# Side-chain swaps in an antibody Fv against NFATC1

The target was bovine nuclear factor of activated T-cells, cytoplasmic 1 (NFATC1).

Target sequence: PSLPALDWQLPSHSGPYELRIEVQPKSHHRAHYETEGSRGAVKASAGGHPSVQLHGYVESEPLTLQLFIGTADDRLLRPHAFYQVHRITGKTVSTASHEAVVCSTKVLEIPLLPENNMRATIDCAGILKLRNSDIELRKGETDIGRKNTRVRLVFRVHIPQPNGRTLSLQVASNPIECSQRSA

Starting Fv, with heavy (HC) and light (LC) chains each numbered sequentially: VH: QVQLQESGPGLVKPSETLSLTCTVSGGSISRYYVHWVRQAPGKGLEWLGVIYYSGSTDYNTPFTSRLTISVDTSKNQFSLKLSSVTAADTAVYYCARGYRYDWSGYFDYWGQGTLVTVSS VL: EIVLTQSPDFQSVTPKEKVTITCRASQSIGSSIHWYQQKPDQSPKLLIKYASQSFSGIPSRFSGSGSGTDFTLTINSLEAEDAATYYCHQSSSLPYTFGQGTKLEIK

Every structure and effect described here came from computer predictions of the interface, not from measurement.

## HC p.Arg31Ser and HC p.Tyr53Arg

The mutant with HC p.Arg31Ser and HC p.Tyr53Arg had a predicted affinity similar to that of the starting design. The swaps moved a positive charge from CDR-H1 to CDR-H2, at the cost of an aromatic ring. Neither design could be placed reliably on the target, and the starting design was kept.

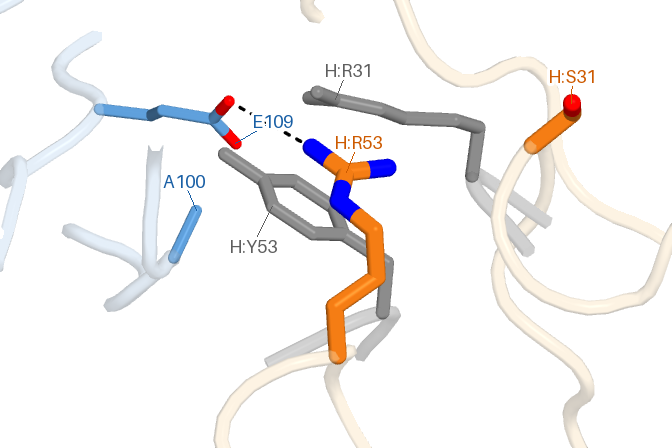
HC p.Arg31Ser and HC p.Tyr53Arg, with old side chains in gray, new ones in orange, and target Ala100 and Glu109 in blue. Only one of the repeated predictions is pictured each time, with dashes for its possible hydrogen bonds; the text follows the consensus of the predictions, so the two can differ.

## HC p.Arg31Ser and HC p.Tyr99Pro

Pairing HC p.Arg31Ser with HC p.Tyr99Pro was predicted to be neutral for binding. Proline restricts the backbone, but introducing it in CDR-H3 left the binding mode unresolved, and the pair was set aside.

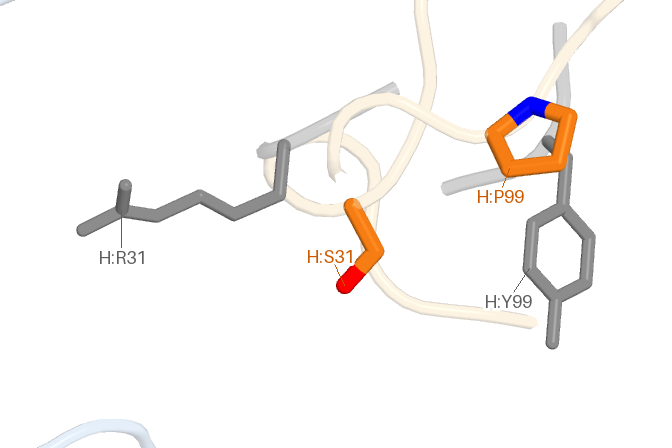
The sites of HC p.Arg31Ser and HC p.Tyr99Pro.

## HC p.Arg31Ser and HC p.Tyr53Phe

Modelled binding under HC p.Arg31Ser and HC p.Tyr53Phe remained just as poor. Phenylalanine kept the CDR-H2 ring while dropping its hydroxyl. No dependable interface emerged, so the starting design stayed.

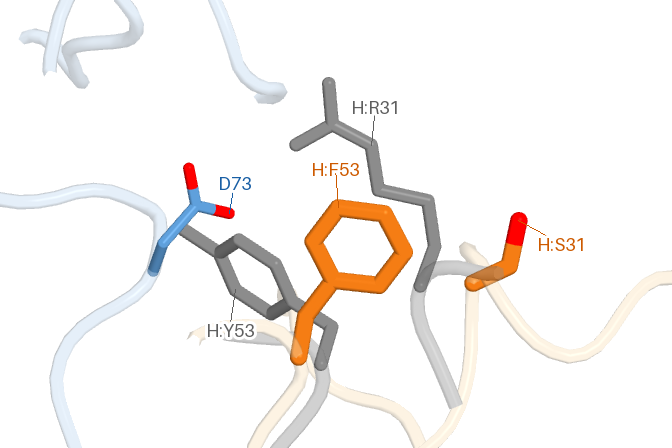
HC p.Arg31Ser and HC p.Tyr53Phe, with target Asp73.

## HC p.Arg31Ser and LC p.Ser91His

With HC p.Arg31Ser and LC p.Ser91His, predicted affinity was similarly low. Histidine put a larger polar side chain in CDR-L3, but the complex was still too uncertain for contacts to be assigned. Despite showing no clear gain, this mutant was carried forward as the best design so far.

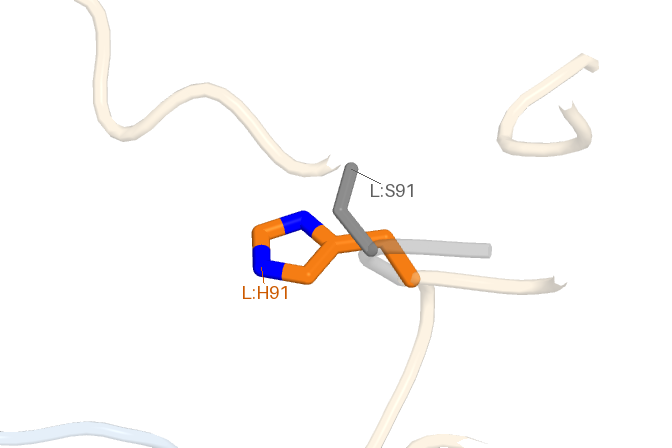
The site of LC p.Ser91His.

## HC p.Asp102Gly and LC p.His91Ser

Applied to that design, HC p.Asp102Gly and LC p.His91Ser were predicted to be neutral. Removing a negative charge from CDR-H3 while restoring the LC serine did not settle the Fv on the target. Neither swap was kept.

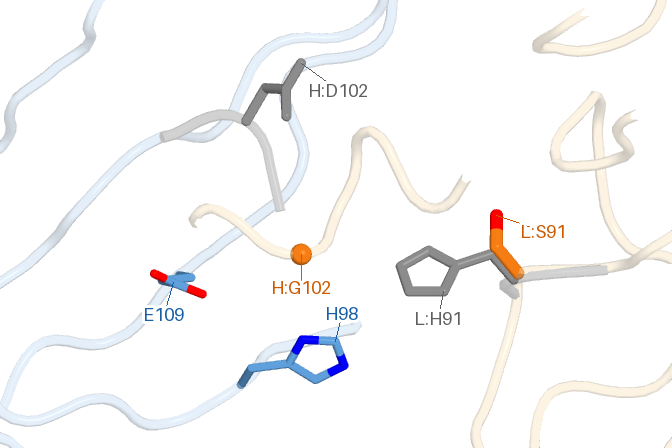
HC p.Asp102Gly and LC p.His91Ser, with target His98 and Glu109.

## LC p.Tyr50Trp and LC p.His91Ser

Computed binding under LC p.Tyr50Trp and LC p.His91Ser stayed equally weak. The broader aromatic surface in CDR-L2 brought no well-defined complex, and the best design so far was unchanged.

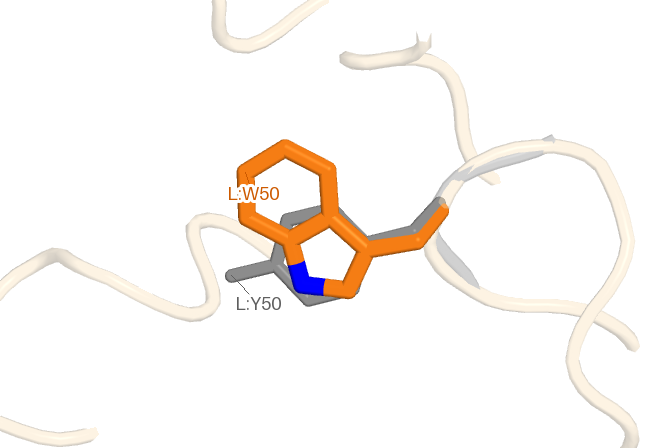
The site of LC p.Tyr50Trp.

## LC p.His91Ser and LC p.Tyr96Arg

The mutant carrying LC p.His91Ser and LC p.Tyr96Arg had much the same poor predicted affinity as the best design so far. CDR-L3 lost two rings and gained a positive charge, yet the Fv's placement remained in doubt. The pair was dropped.

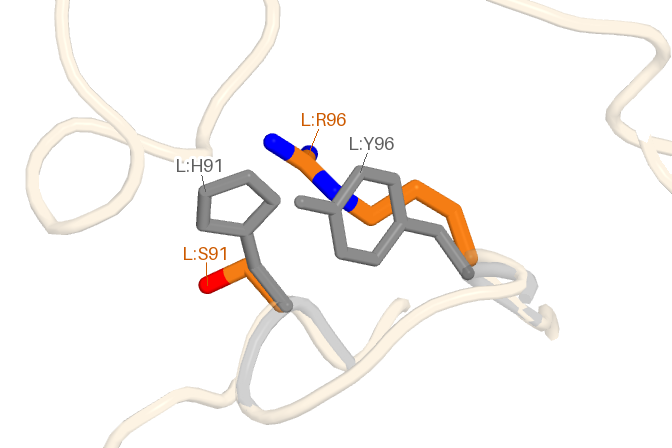
The sites of LC p.His91Ser and LC p.Tyr96Arg.

## HC p.Ser56Gln

On its own, HC p.Ser56Gln was predicted to be highly beneficial for binding. A well-defined complex appeared for the first time. In it, HC Gln56 of CDR-H2 lay against target Arg87, His98 and Glu99 and hydrogen-bonded to the backbone of that glutamate.

Glutamine reaches farther than serine and ends in an amide that can both donate and accept hydrogen bonds. That reach probably let it rest on these strand residues while engaging their main chain. The swap was carried forward.

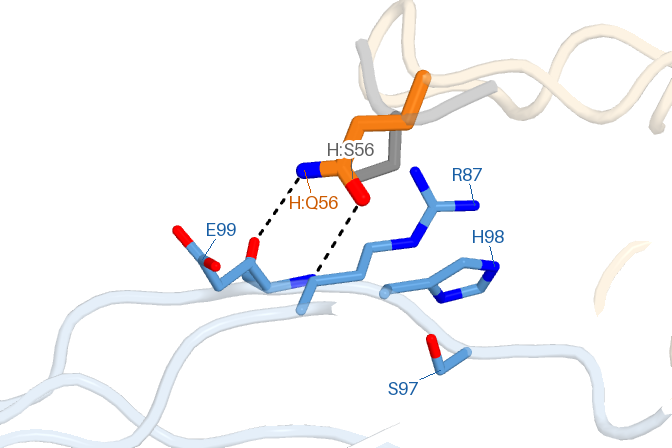
HC p.Ser56Gln, with target Arg87, Ser97, His98 and Glu99.

## HC p.Gln56Ser and LC p.His91Tyr

Predicted binding under HC p.Gln56Ser and LC p.His91Tyr was severely impaired. Beforehand, HC Gln56 had engaged the target's strands and LC His91 had hydrogen-bonded to target Glu115. Afterwards, the Fv had no reliable position. Loss of the glutamine was the likely cause, given its effect alone, although the tyrosine's part could not be separated. The mutant was discarded.

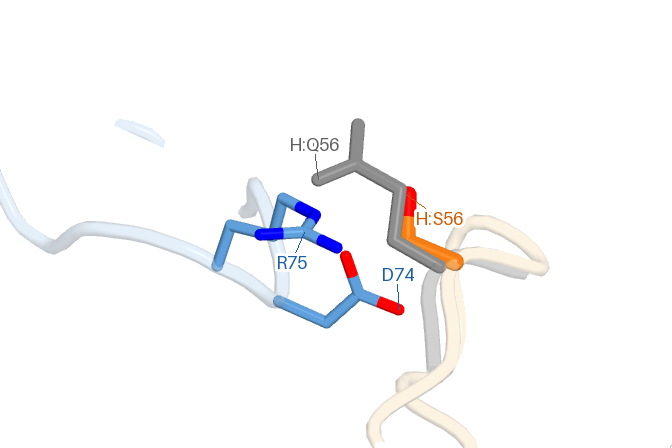
HC p.Gln56Ser, with target Asp74 and Arg75.

## HC p.Gln56Ser, HC p.Asp102Ser and LC p.His91Ser

Combining HC p.Gln56Ser, HC p.Asp102Ser and LC p.His91Ser gave a far lower predicted affinity. The defined interface disappeared, along with the hydrogen bonds from HC Gln56 and LC His91. HC Asp102 had only grazed target Pro62, so its replacement probably mattered less. None of the swaps was retained.

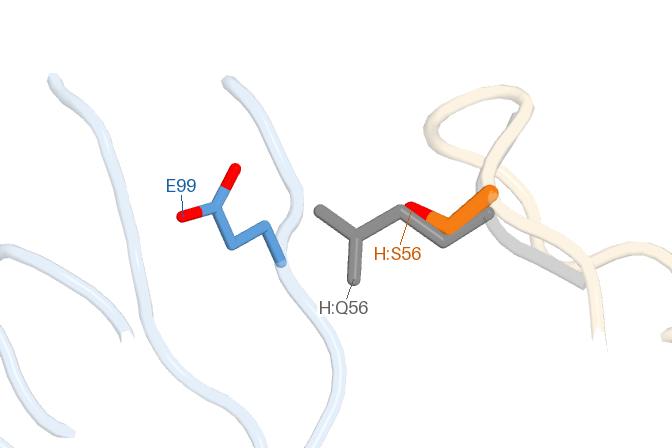
HC p.Gln56Ser, with target Glu99.

## HC p.Ser104Arg and LC p.His91Tyr

Together, HC p.Ser104Arg and LC p.His91Tyr were predicted to be strongly beneficial. In CDR-H3, HC Ser104 had made no lasting contact. The arginine hydrogen-bonded to the backbone of target Ser60, rested against target Pro62 and formed a salt bridge with target Glu115. LC Tyr91 hydrogen-bonded to that same glutamate, as histidine had, and also packed against it and target Leu113. Meanwhile, LC Tyr50 lost its contact with target Glu115.

A long cationic side chain and a hydroxyl-bearing ring plausibly suited this patch of loops, where an acid lies among nonpolar residues. Neither swap was tested alone, so the gain belonged to the pair, and both were kept.

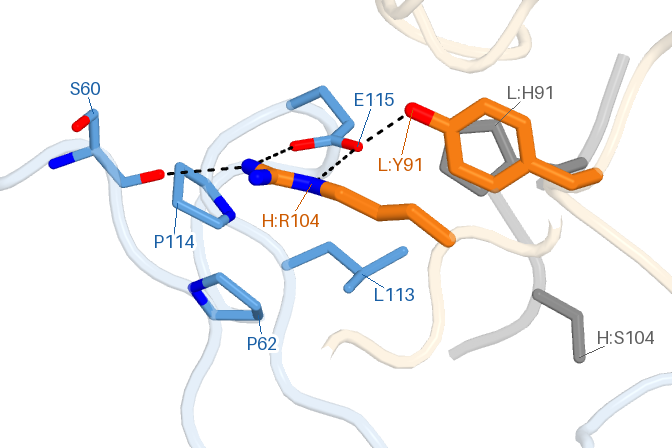
HC p.Ser104Arg and LC p.His91Tyr, with target Ser60, Pro62, Leu113, Pro114 and Glu115.

## HC p.Gln56Ser, HC p.Arg104Tyr and LC p.Tyr91Ser

Modelled binding under HC p.Gln56Ser, HC p.Arg104Tyr and LC p.Tyr91Ser was greatly impaired. The swaps removed the side chains that had bonded to the backbone of target Glu99 and to target Glu115, and no credible complex remained. HC Tyr104 offered bulk but lacked the charge for a salt bridge. The best design so far stood.

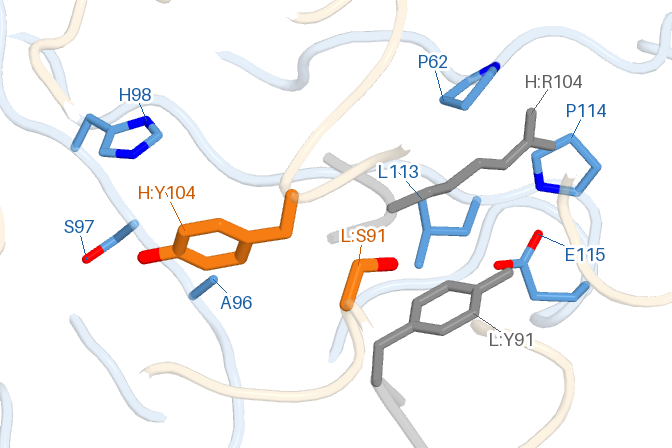
HC p.Arg104Tyr and LC p.Tyr91Ser, with target residues including Pro62, Leu113 and Glu115.

## HC p.Gln56Ser, HC p.Arg104Ser and LC p.Tyr91Trp

The mutant with HC p.Gln56Ser, HC p.Arg104Ser and LC p.Tyr91Trp had a much lower predicted affinity. Its placement was uncertain, so whether tryptophan could take over tyrosine's packing against target Leu113 and Glu115 remained unknown. The larger ring apparently could not offset the shortening of both HC side chains, and the mutant was dropped.

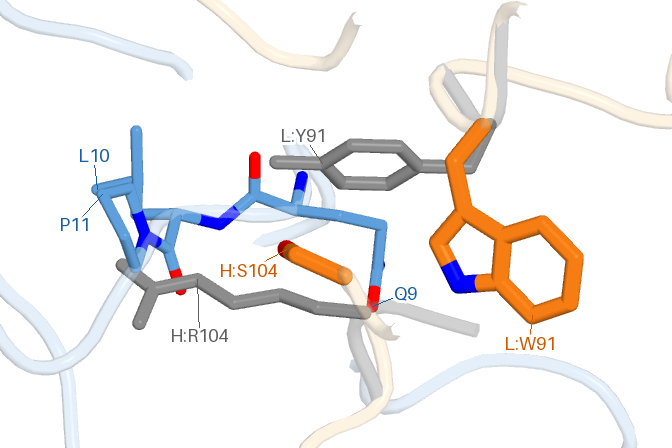
HC p.Arg104Ser and LC p.Tyr91Trp, with target Gln9, Leu10 and Pro11.

## HC p.Gln56Asp, HC p.Arg104Ser and LC p.Tyr91Ser

As a set, HC p.Gln56Asp, HC p.Arg104Ser and LC p.Tyr91Ser were predicted to be highly detrimental, and were not kept. A defined complex nevertheless survived. HC Asp56 preserved the hydrogen bond to the backbone of target Glu99 and lay against target Arg87 and His98, perhaps helped by the arginine's opposite charge.

Neither new serine held a steady contact, although LC Tyr50 again touched target Glu115. The loss therefore probably arose mostly around that glutamate, though a cost from the aspartate could not be excluded.

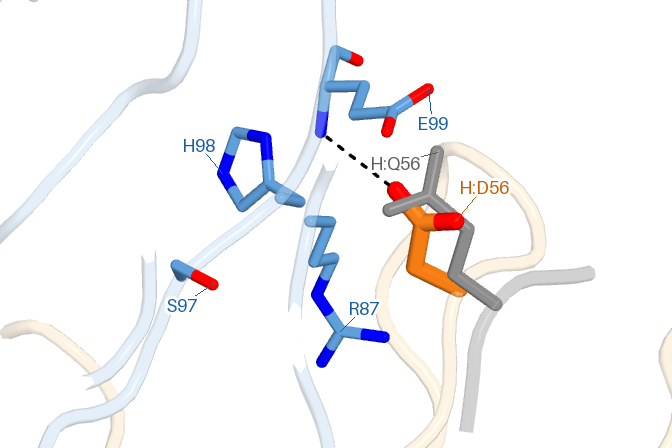
HC p.Gln56Asp, with target Arg87, Ser97, His98 and Glu99.

## HC p.Gly105Ala

Predicted binding under HC p.Gly105Ala was improved. Neither residue at this CDR-H3 position touched the target consistently, so direct contacts did not explain the gain. Elsewhere, HC Tyr53 came to rest against target His98. Alanine allows fewer backbone conformations than glycine and may have steadied the loop beside HC Arg104. The swap joined the best design so far.

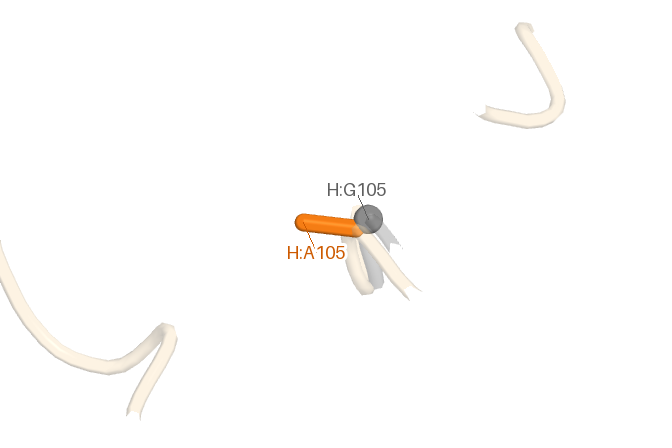
The site of HC p.Gly105Ala.

## LC p.Leu94Gln

The LC p.Leu94Gln mutant had a far lower predicted affinity. Like leucine, glutamine at this CDR-L3 position packed against target Ser94 and Ala96 and shared a main-chain hydrogen bond with that serine, so the local contacts did not account for the drop.

LC Ser93 gained a contact with target Ser94, but HC Tyr53 lost its packing against target His98, and HC Gln56 its packing against target Arg87. Replacing a nonpolar side chain with an amide may have shifted the Fv enough to loosen CDR-H2. Leucine was retained.

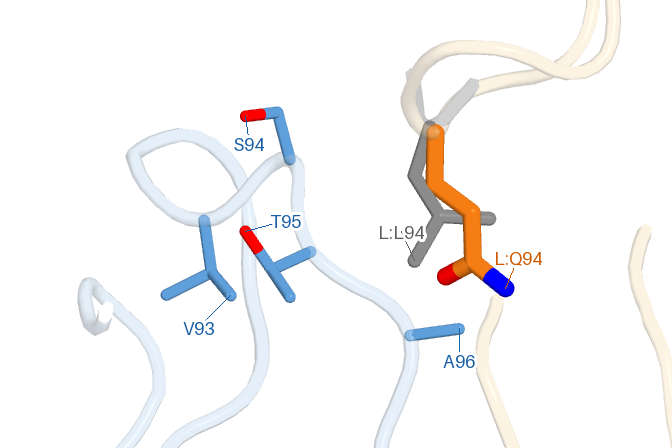
LC p.Leu94Gln, with target Val93, Ser94, Thr95 and Ala96.

## HC p.Gln56Lys, HC p.Arg104Ile and LC p.Leu94Ile

Applied together, HC p.Gln56Lys, HC p.Arg104Ile and LC p.Leu94Ile were predicted to be very detrimental. The Fv could no longer be placed with confidence. HC Lys56 may have been repelled by target Arg87, HC Ile104 could not form a salt bridge with target Glu115, and LC Ile94 altered the branching of a side chain that had met target Ser94 and Ala96. These effects could not be separated, and all three swaps were discarded.

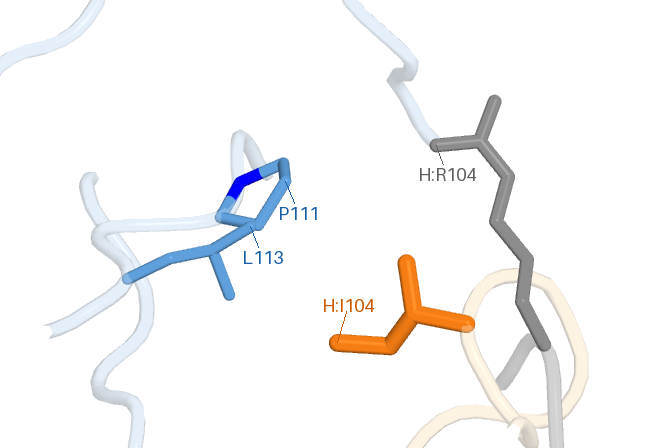
HC p.Arg104Ile, with target Pro111 and Leu113.

## HC p.Gln56Ser, HC p.Arg104Ser and LC p.Tyr91Ser

Computed binding under HC p.Gln56Ser, HC p.Arg104Ser and LC p.Tyr91Ser was sharply impaired. Restoring the original serines removed the side chains that had engaged target Glu99 and Glu115, leaving the complex unresolved. HC Ala105 was still present but evidently could not sustain the interface without them. The reversions were not adopted.

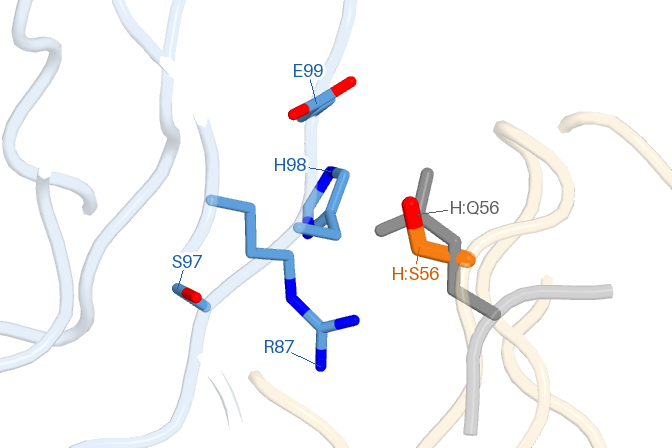
HC p.Gln56Ser, with target Arg87, Ser97, His98 and Glu99.

## The resulting design and the target's preferences

The best design overall carried HC p.Arg31Ser, HC p.Ser56Gln, HC p.Ser104Arg, HC p.Gly105Ala and LC p.Ser91Tyr. It had a confidently modelled interface and was predicted to bind far better than the starting Fv.

Final sequence: VH: QVQLQESGPGLVKPSETLSLTCTVSGGSISSYYVHWVRQAPGKGLEWLGVIYYSGQTDYNTPFTSRLTISVDTSKNQFSLKLSSVTAADTAVYYCARGYRYDWRAYFDYWGQGTLVTVSS VL: EIVLTQSPDFQSVTPKEKVTITCRASQSIGSSIHWYQQKPDQSPKLLIKYASQSFSGIPSRFSGSGSGTDFTLTINSLEAEDAATYYCHQYSSLPYTFGQGTKLEIK

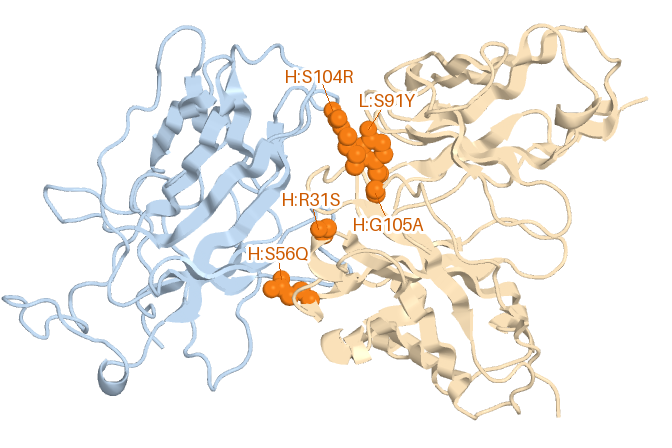
The whole final complex, with the target in pale blue, the binder in pale orange and side chains that differ from the start as orange spheres.

At the strands bearing target Arg87, His98 and Glu99, the predictions favored a polar side chain at HC position 56 long enough to reach the target's backbone. Glutamine had the clearest support, while aspartate made the same hydrogen bond. Around it, HC Tyr53 and HC Ser54 engaged target His98, while target Arg87 took a backbone hydrogen bond from HC Thr57 and a salt bridge from HC Asp58.

At the loops bearing target Pro62, Leu113 and Glu115, the predictions favored a long cation paired with a hydrogen-bonding aromatic, supplied by HC Arg104 and LC Tyr91. They also preferred alanine to glycine at HC position 105, and nonpolar leucine to glutamine at LC position 94. HC Trp103 hydrogen-bonded to target Thr64 and lay across target Ala96, Ser97, Glu109, Ile110 and Pro111, suggesting a site for a large aromatic, though it was never varied. HC Ser31 had no demonstrated benefit.

The predictions argued against glutamine at LC position 94, and against combinations that put serine or lysine at HC position 56 or gave up the pairing of HC Arg104 with LC Tyr91. The designs they favored most engaged both the strands and the acidic loop at once.